# Fitting a nanobody to a rod shape-determining protein

How can one binder satisfy greasy side chains, charged groups and polar backbone within a single patch? This site on a rod shape-determining protein from Bacteroidota presents all three, spread across strands, loops and helical surface. The binder is a nanobody, with three variable loops (CDR1 to CDR3) on a framework. Every structure and binding outcome here is a computed prediction, not a laboratory measurement.

Target sequence: MIRLFKKVQIHVKFYRNEIEVTRVDTNRCIKRSTNHLFSTDRLVIADFHNAEYHLTSLIKELMEGKSMVINKLIMIMQQMIEYPDGLSETEKRALRDLAEHAGAVEVYVLDHSKEINNQNLQDLINKN

Starting nanobody: QVQLVETGGGLVQAGGSLRLSCAASGSTSRIAISGWFRQAPGKEREFVATIKRFVGDTYYADSVKGRFTISRDNGKNMVYLQMHSLKPEDTAIYYCAALLVVYGGRDEPYFYWGQGTQVTVSS

Predicted complex (target, then binder):
């Protein structure tokens, strides 16, 4: 039944008014700032609509081309700005909601402290 | 938890049209993909169409491409299946389905199903 779906893992890094998206299976990567600001000095995701717009357009570009199957997006949402106390629950919720609005069916949320490479990314997804 | 309720099924002559509706209630904010599946008597349930909730991407089974259109109204938590050029082979119980997003540690998202609505296409 779900054989019509293909899992695609996307690592999303959030910087101030800049998003980097990486498709894990191909290593294709797009890193781009936006003039439609979504960050402030205090919050990386302060304007949800502007963040959603920017993220969604990057995902569309990253996934370019038509597919004969439905891609199940597994999105690893990582906020890269260093905060001493990590992410608040409100900040985590914003990242989860952004992933859902960009088409994710499975979401992981990370703060800046987690160093991600291909090996430990698979460990994160498989163990959880 | 989501609850899905289908309406719009019925009896129609071959070549006719029907529009199915699916109303979602409950934890609808977690729905990532909505879709339609169908099951004829004595056969396995088969995929018909899906739509991603927010981005709106659609996918169709080959047997219905060009004849069926899936759409959604997120504000009303509704998903529709517009069926044209119906054939006797389309006779089945049509189920609305919703795939909810999962957060970390889960292997697969969970499908929720409606009770189904009968579509009968007579020759």
């Amino acid at each position: 039944m779900i054989r019509l779906f293909k899992k695609v893992q996307i690592h999303v890094k959030f910087y101030r008014n800049e998003i980097e998206v990486t498709r894990v299976d191909t290593n294709r990567c797009i890193k781009r700032s936006t003039n439609h600001l979504f960050s402030t000095d205090r919050l990386v995701i302060a304007d949800f609509h502007n963040a959603e717009y920017h993220l969604t357009s990057l995902i569309k570009e990253l996934m370019e081309g038509k597919s004969m199957v439905i891609n199940k997006l597994i999105m690893i949402m990582q906020q890269m700005i260093e905060y001493p106390d990590g992410l608040s629950e409100t900040e985590k919720r914003a990242l989860r909601d952004l992933a859902e609005h960009a088409g994710a069916v499975e979401v992981y949320v990370l703060d800046h402290s987690k160093e991600i490479n291909n090996q430990n990314l698979q460990d994160l997804i498989n163990k959880n | 938890q989501v609850q899905l309720v289908e309406t719009g099924g019925g009896l129609v002559q071959a070549g006719g049209s029907l529009r199915l509706s699916c109303a979602a209630s409950g934890s609808t904010s977690r729905i990532a993909i909505s879709g339609w599946f169908r099951q004829a008597p004595g056969k396995e349930r088969e995929f018909v169409a899906t739509i991603k909730r927010f981005v709106g991407d659609t996918y169709y089974a080959d047997s219905v491409k060009g004849r069926f259109t899936i759409s959604r109204d997120n504000g009303k938590n509704m998903v529709y299946l517009q069926m044209h050029s119906l054939k006797p082979e389309d006779t089945a119980i049509y189920y609305c389905a919703a795939l909810l997003v999962v957060y970390g540690g889960r292997d697969e998202p969970y499908f929720y199903w409606g009770q189904g609505t009968q579509v009968t296409v007579s020759s």

Numbering is sequential along each chain rather than by an antibody scheme. Swaps are always in the binder, and each variant is made from and compared with the best design so far.

## I33L+G104Q

Problem: Binder I33 in CDR1 rests against target V105, and binder G104 in CDR3 makes a backbone hydrogen bond with target V107. How does I33L+G104Q fare against the starting design?

Solution: It is predicted to fare about equally, so neither swap is kept. L33 meets target F5 instead. Q104 keeps the backbone bond, lies against target Y108 and hydrogen-bonds to target V109's backbone. Binder K52 gains a bond to target G103's backbone. The added contacts bring no net gain.

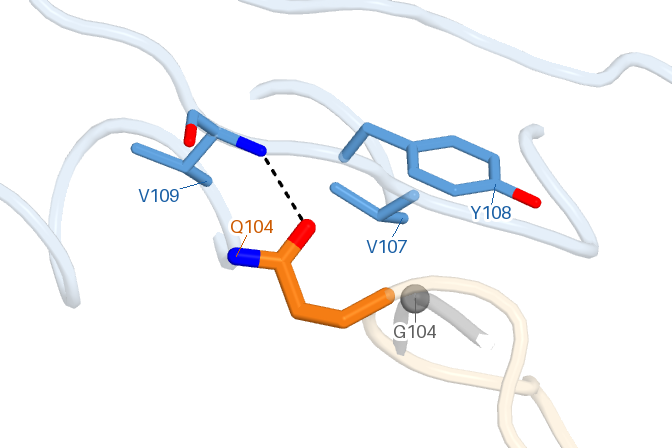
G104Q beside target V107, Y108 and V109, with the old side chain gray, the new one orange and the target's residues blue. Here and below, any dashes link polar atoms that lie close in one sampled model; the discussion ignores those that don't recur across predictions.

## Y59Q+G105L

Problem: Binder Y59 in CDR2 leans on target I70, and binder G105 in CDR3 bonds backbone to backbone with target N128. Which direction does binding move with Y59Q+G105L?

Solution: Steeply downward, in the prediction, and no reliable pose emerges. Losing a ring beside a greasy residue could hurt, as could stiffening the loop.

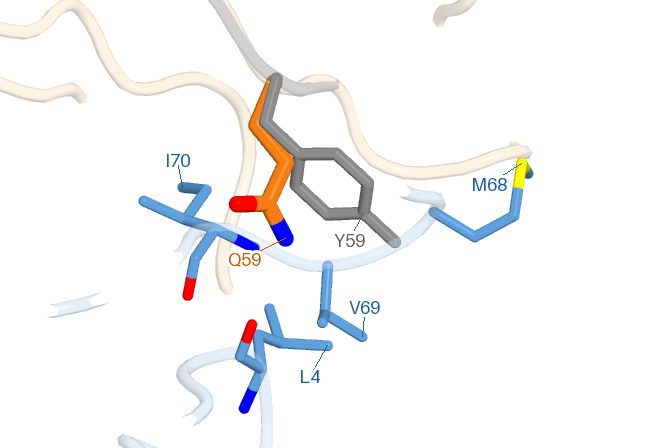
Y59Q, laid onto the earlier design's pose, near target L4, M68, V69 and I70.

## F54D+P109I

Problem: Binder F54 in CDR2 covers target E100 and H101, while binder P109 in CDR3 grazes target K72 and V105. Briefly: F54D+P109I and binding?

Solution: The pair is predicted to impair it severely, leaving the binder's placement uncertain. Aspartate may repel target E100, and removing proline may reshape CDR3.

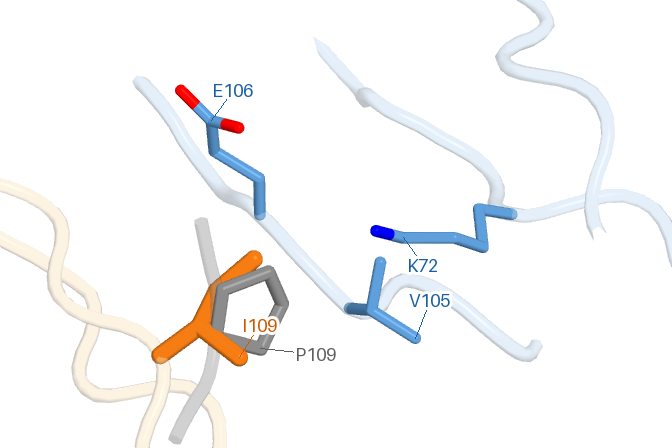
P109I, laid onto the earlier design's pose, near target K72, V105 and E106.

## T50I+G104Q

Problem: Binder T50 in CDR2 touches target I70, and binder G104 bonds to target V107 through its backbone. Should we worry about binding with T50I+G104Q?

Solution: No, it is expected to improve, and this becomes the best design so far. I50 reaches target F5 as well as I70, and Q104 again adds target Y108 and V109. Isoleucine plausibly suits this greasy patch better than polar threonine, though neither swap is tested alone.

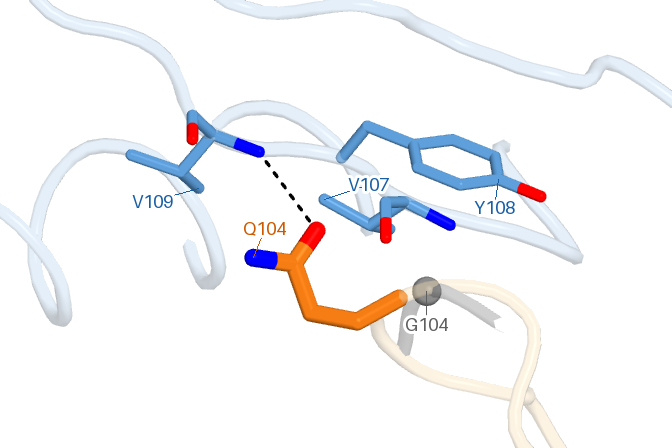
G104Q beside target V107, Y108 and V109.

## I50V+L100D

Problem: Binder I50 contacts target F5 and I70, and binder L100 in CDR3 skims target V105. What does I50V+L100D do to affinity?

Solution: It lowers predicted affinity sharply, with no dependable pose. Valine shortens the greasy contact, while aspartate may put a charge where water cannot easily reach it.

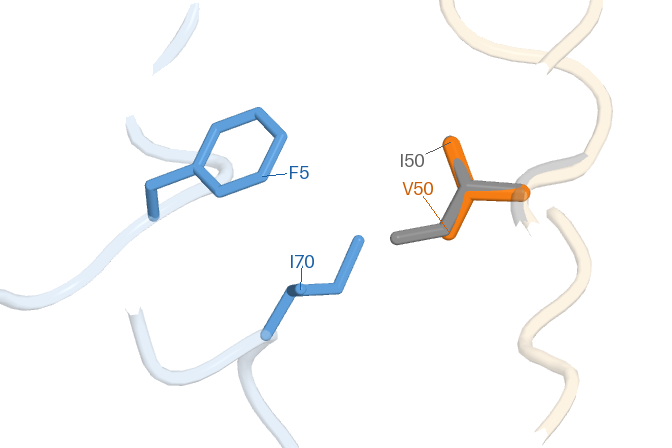
I50V, laid onto the earlier design's pose, near target F5 and I70.

## F54T+Y103E

Problem: Binder F54 covers target E100 and H101. Binder Y103 in CDR3 lies against target R96, E100 and V107, hydrogen-bonding to E100. How does F54T+Y103E fare?

Solution: Far worse, by prediction, and the complex cannot be placed with confidence. Both rings are gone, and the new glutamate may be repelled by target E100.

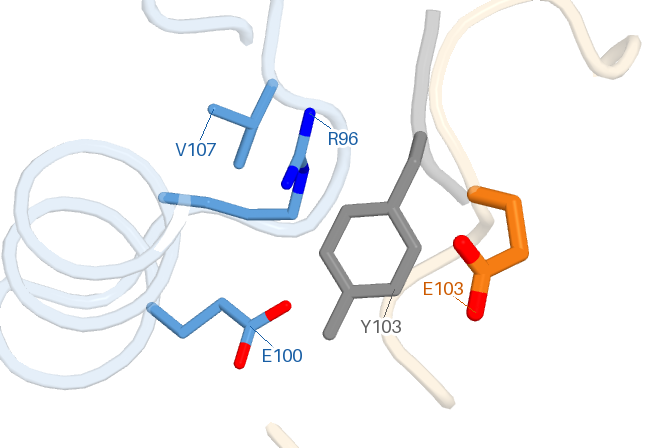
Y103E near target R96, E100 and V107.

## G105L

Problem: Binder G105 now only brushes target E106, Y108 and N128. Which way does binding move with G105L?

Solution: Predicted binding moves downward. Leucine merely grazes target E106 and N128, although binder R106 gains contact with target N128. Glycine may allow a backbone shape that other residues adopt less easily.

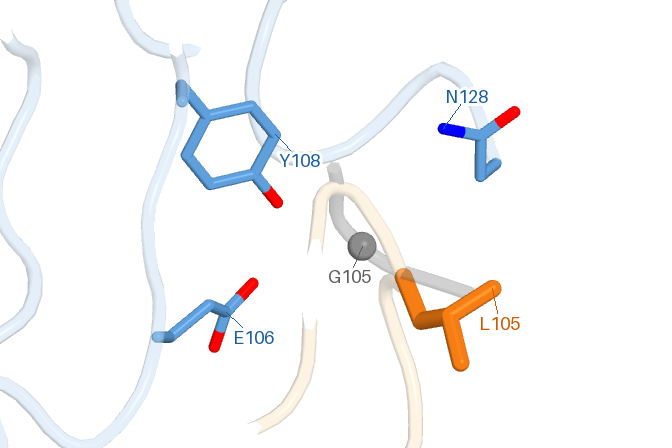
G105L near target E106, Y108 and N128.

## T58Q+V102R

Problem: Binder T58 in CDR2 has no lasting target contact. Binder V102 in CDR3 pairs its backbone with target V105 and V107 and touches target E106. In brief, what of T58Q+V102R and binding?

Solution: The pair improves predicted binding and is carried forward. R102 keeps valine's contacts and adds a hydrogen bond to target N128's backbone, while Q58 stays clear. A positive charge near target E106 is a plausible reason, but the swaps are not separated.

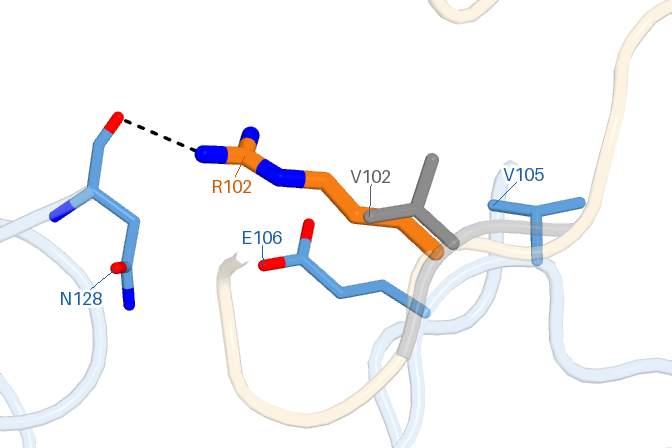
V102R near target V105, E106 and N128.

## L99K

Problem: Binder L99 in CDR3 sits against target V105. Is L99K cause for concern?

Solution: Yes, binding is predicted to worsen. Lysine still touches target V105, but its charge probably suits that nonpolar neighbor poorly, especially with target K72 nearby.

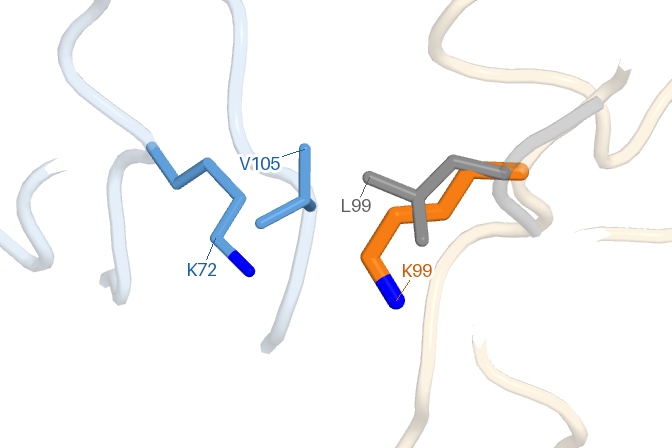
L99K near target K72 and V105.

## S29A+G105L

Problem: Binder S29 in CDR1 grazes target E100, and binder G105 brushes target E106, Y108 and N128. What does S29A+G105L do to affinity?

Solution: It lowers the computed affinity. A29 drops out of contact, L105 only skims target N128, and binder Q104 loses its bond to target V109. G105L also hurts alone, so it may be disturbing the loop here.

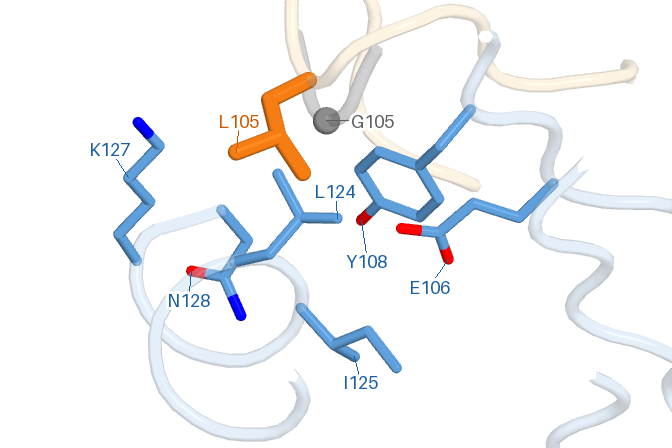
G105L near target E106, Y108, L124, I125, K127 and N128.

## Y103F

Problem: Binder Y103 rests on target R96, E100 and V107, with a hydrogen bond to E100. How does Y103F compare with the best design so far?

Solution: It is predicted to fare about equally, and tyrosine stays. Phenylalanine loses the hydrogen bond but keeps the packing, suggesting that the ring matters more than the hydroxyl.

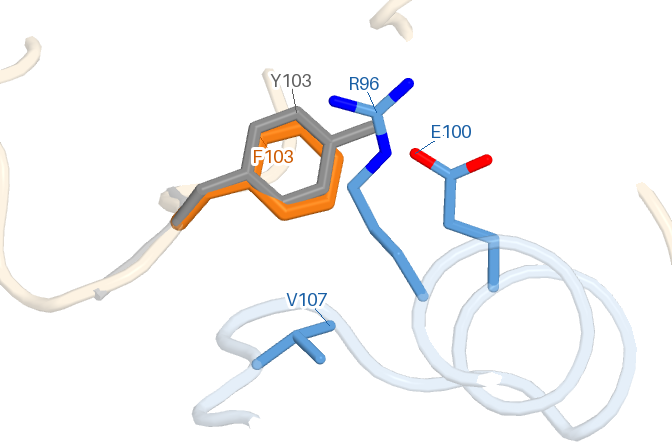
Y103F near target R96, E100 and V107.

## Y59L+G105K

Problem: Binder Y59 leans on target I70, and binder G105 lightly touches target E106, Y108 and N128. Where does binding go with Y59L+G105K?

Solution: Downward, in the model. L59 touches target V69 and I70, and binder I33 gains target F5, but K105 finds no stable partner. Losing either the ring or glycine's freedom could be responsible.

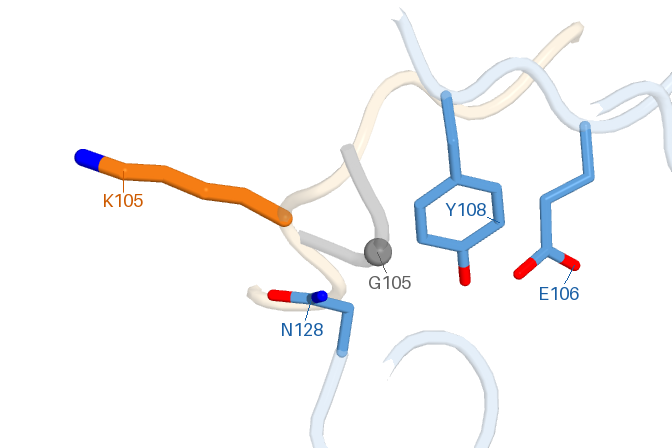
G105K near target E106, Y108 and N128.

## R102Y+Y110K

Problem: Besides its backbone pairing, binder R102 touches target E106 and bonds to target N128's backbone. Binder Y110 in CDR3 hydrogen-bonds to target E106. Briefly: R102Y+Y110K and binding?

Solution: The pair impairs predicted binding. Y102 keeps only the backbone pairing, and K110 makes no persistent contact. Both positions let go of target E106, which likely contributes.

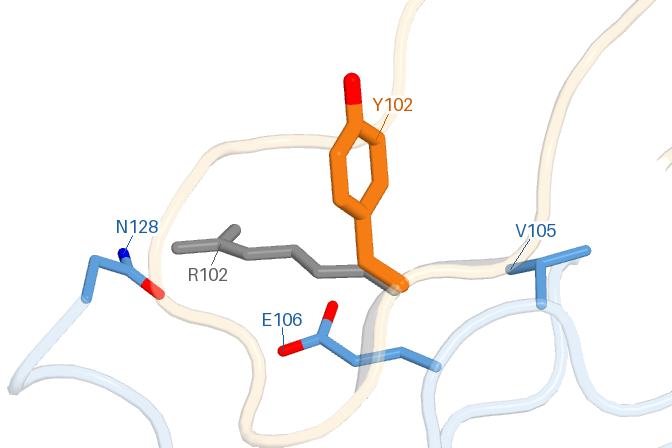
R102Y near target V105, E106 and N128.

## D107G

Problem: Binder D107 in CDR3 has no regular contact with the target. Should we worry about binding with D107G?

Solution: No, the swap is predicted to enhance it, and this becomes the best design so far. Glycine stays off the target too, so its contacts do not explain the gain. It may relax the loop or remove an unhelpful negative charge.

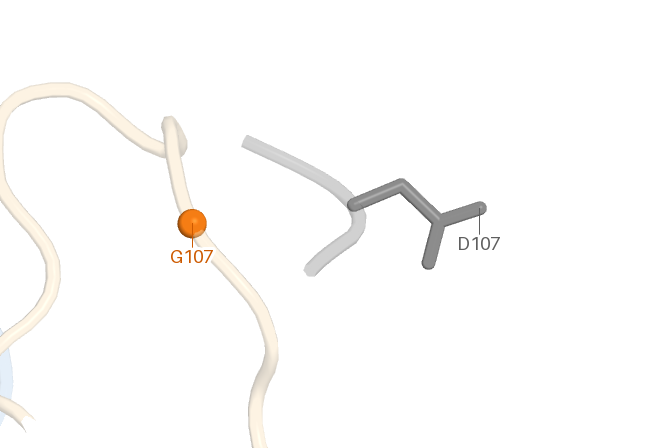
D107G, with the old binder laid onto the new pose and no target residue close enough to be drawn.

## R102V+Q104G

Problem: Binder R102 now forms a salt bridge with target E106, and binder Q104 engages target Y108 and V109. What does restoring the starting residues, R102V+Q104G, do to affinity?

Solution: It lowers predicted affinity. The backbone bonds to target V105 and V107 survive, but those side-chain contacts vanish, and a new salt bridge from binder E108 to target K7 does not compensate. The two side chains appear valuable, at least together.

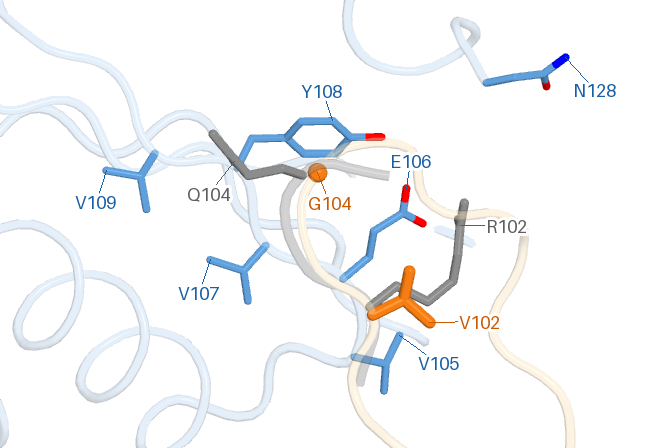
R102V+Q104G near target V105, E106, V107, Y108, V109 and N128.

## R102A+Q104G

Problem: Binder R102 holds target E106, and binder Q104 holds target Y108 and V109. How does R102A+Q104G fare?

Solution: It is predicted to fare far worse. Again these positions keep only their backbone bonds. Alanine costs more than valine in the same setting, perhaps because valine better supports an extended strand.

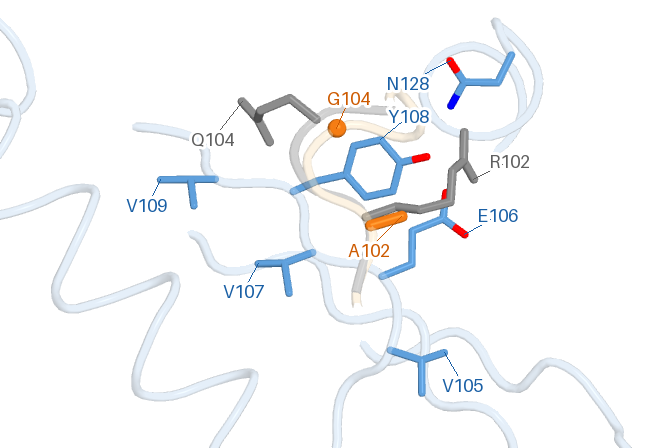
R102A+Q104G near target V105, E106, V107, Y108, V109 and N128.

## L99V+G105E

Problem: Binder L99 sits against target V105, and binder G105 brushes target Y108 and N128. Which direction does binding move with L99V+G105E?

Solution: Predicted binding falls steeply, even though binder F111 gains target I2. V99 hardly reaches target V105, and E105 only grazes target N128. Looser packing, the loss of glycine and added charge near target E106 may all contribute.

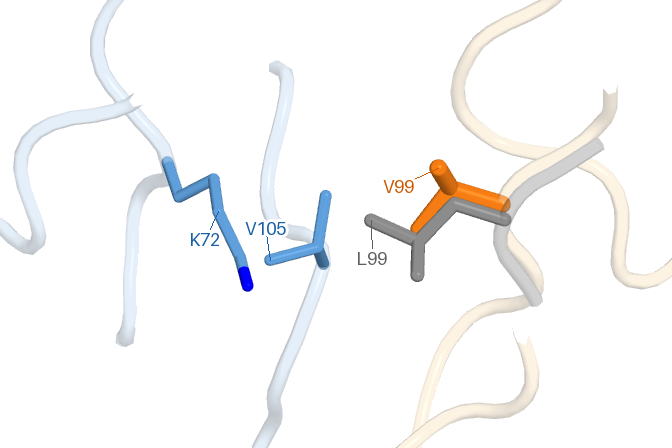
L99V near target K72 and V105.

## Y59L+Y103W

Problem: Binder Y59 leans on target I70, and binder Y103 contacts target R96, E100 and V107. In short, what of Y59L+Y103W and binding?

Solution: The pair is expected to impair it. L59 keeps target I70, and binder I33 and K52 gain target F5 and I70, respectively. W103 loses target E100 altogether, so its larger ring may fit poorly, though Y59L could share the blame.

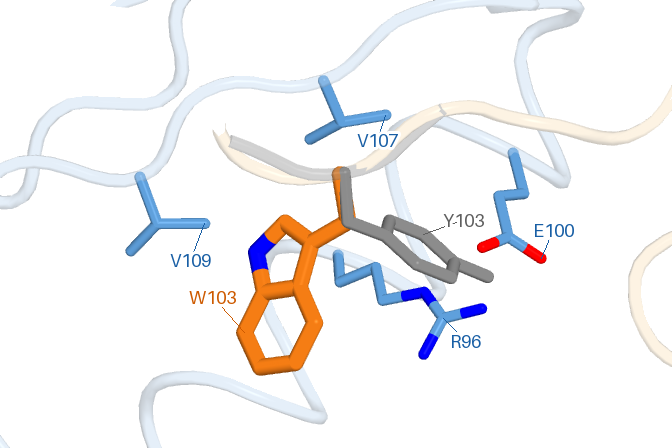
Y103W near target R96, E100, V107 and V109.

## The resulting design

The best design overall carries T50I+T58Q+V102R+G104Q+D107G. It is predicted to bind far better than the start, with a confidently modelled interface.

Final nanobody: QVQLVETGGGLVQAGGSLRLSCAASGSTSRIAISGWFRQAPGKEREFVAIIKRFVGDQYYADSVKGRFTISRDNGKNMVYLQMHSLKPEDTAIYYCAALLVRYQGRGEPYFYWGQGTQVTVSS

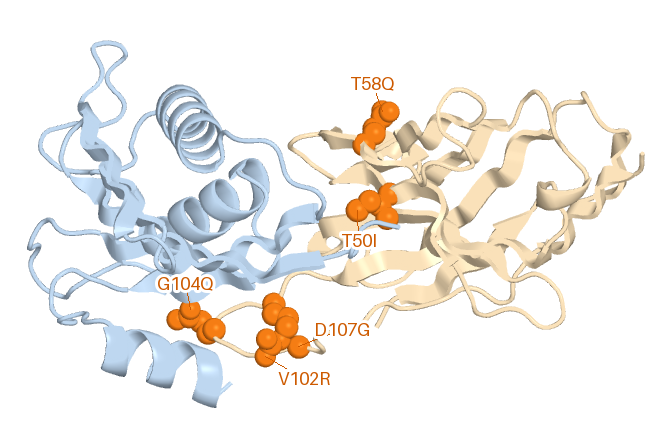
The whole final complex, with the target pale blue, the binder pale orange and side chains that differ from the start as orange spheres.

## What this target wants

The predictions favor a CDR3 that pairs its backbone with target V105 and V107 through binder positions 102 and 104. Arginine at 102 reaches target E106, and glutamine at 104 reaches target Y108 and V109. Between them, tyrosine or phenylalanine at 103 covers target R96, E100 and V107.

Around this strand, they favor nonpolar packing: binder I50 against target F5 and I70, binder Y59 against target I70, binder L99 against target V105, and binder F54 over target E100 and H101. Of these, only position 99 is changed alone, so the others are less certain. Glycine is favored at binder positions 105 and 107, possibly for loop shape.

The predictions argue against replacing binder G105, putting lysine at 99 or shrinking 102 to alanine. From paired swaps only, they also discourage acidic residues at binder positions 54, 100 and 103, and tryptophan at 103.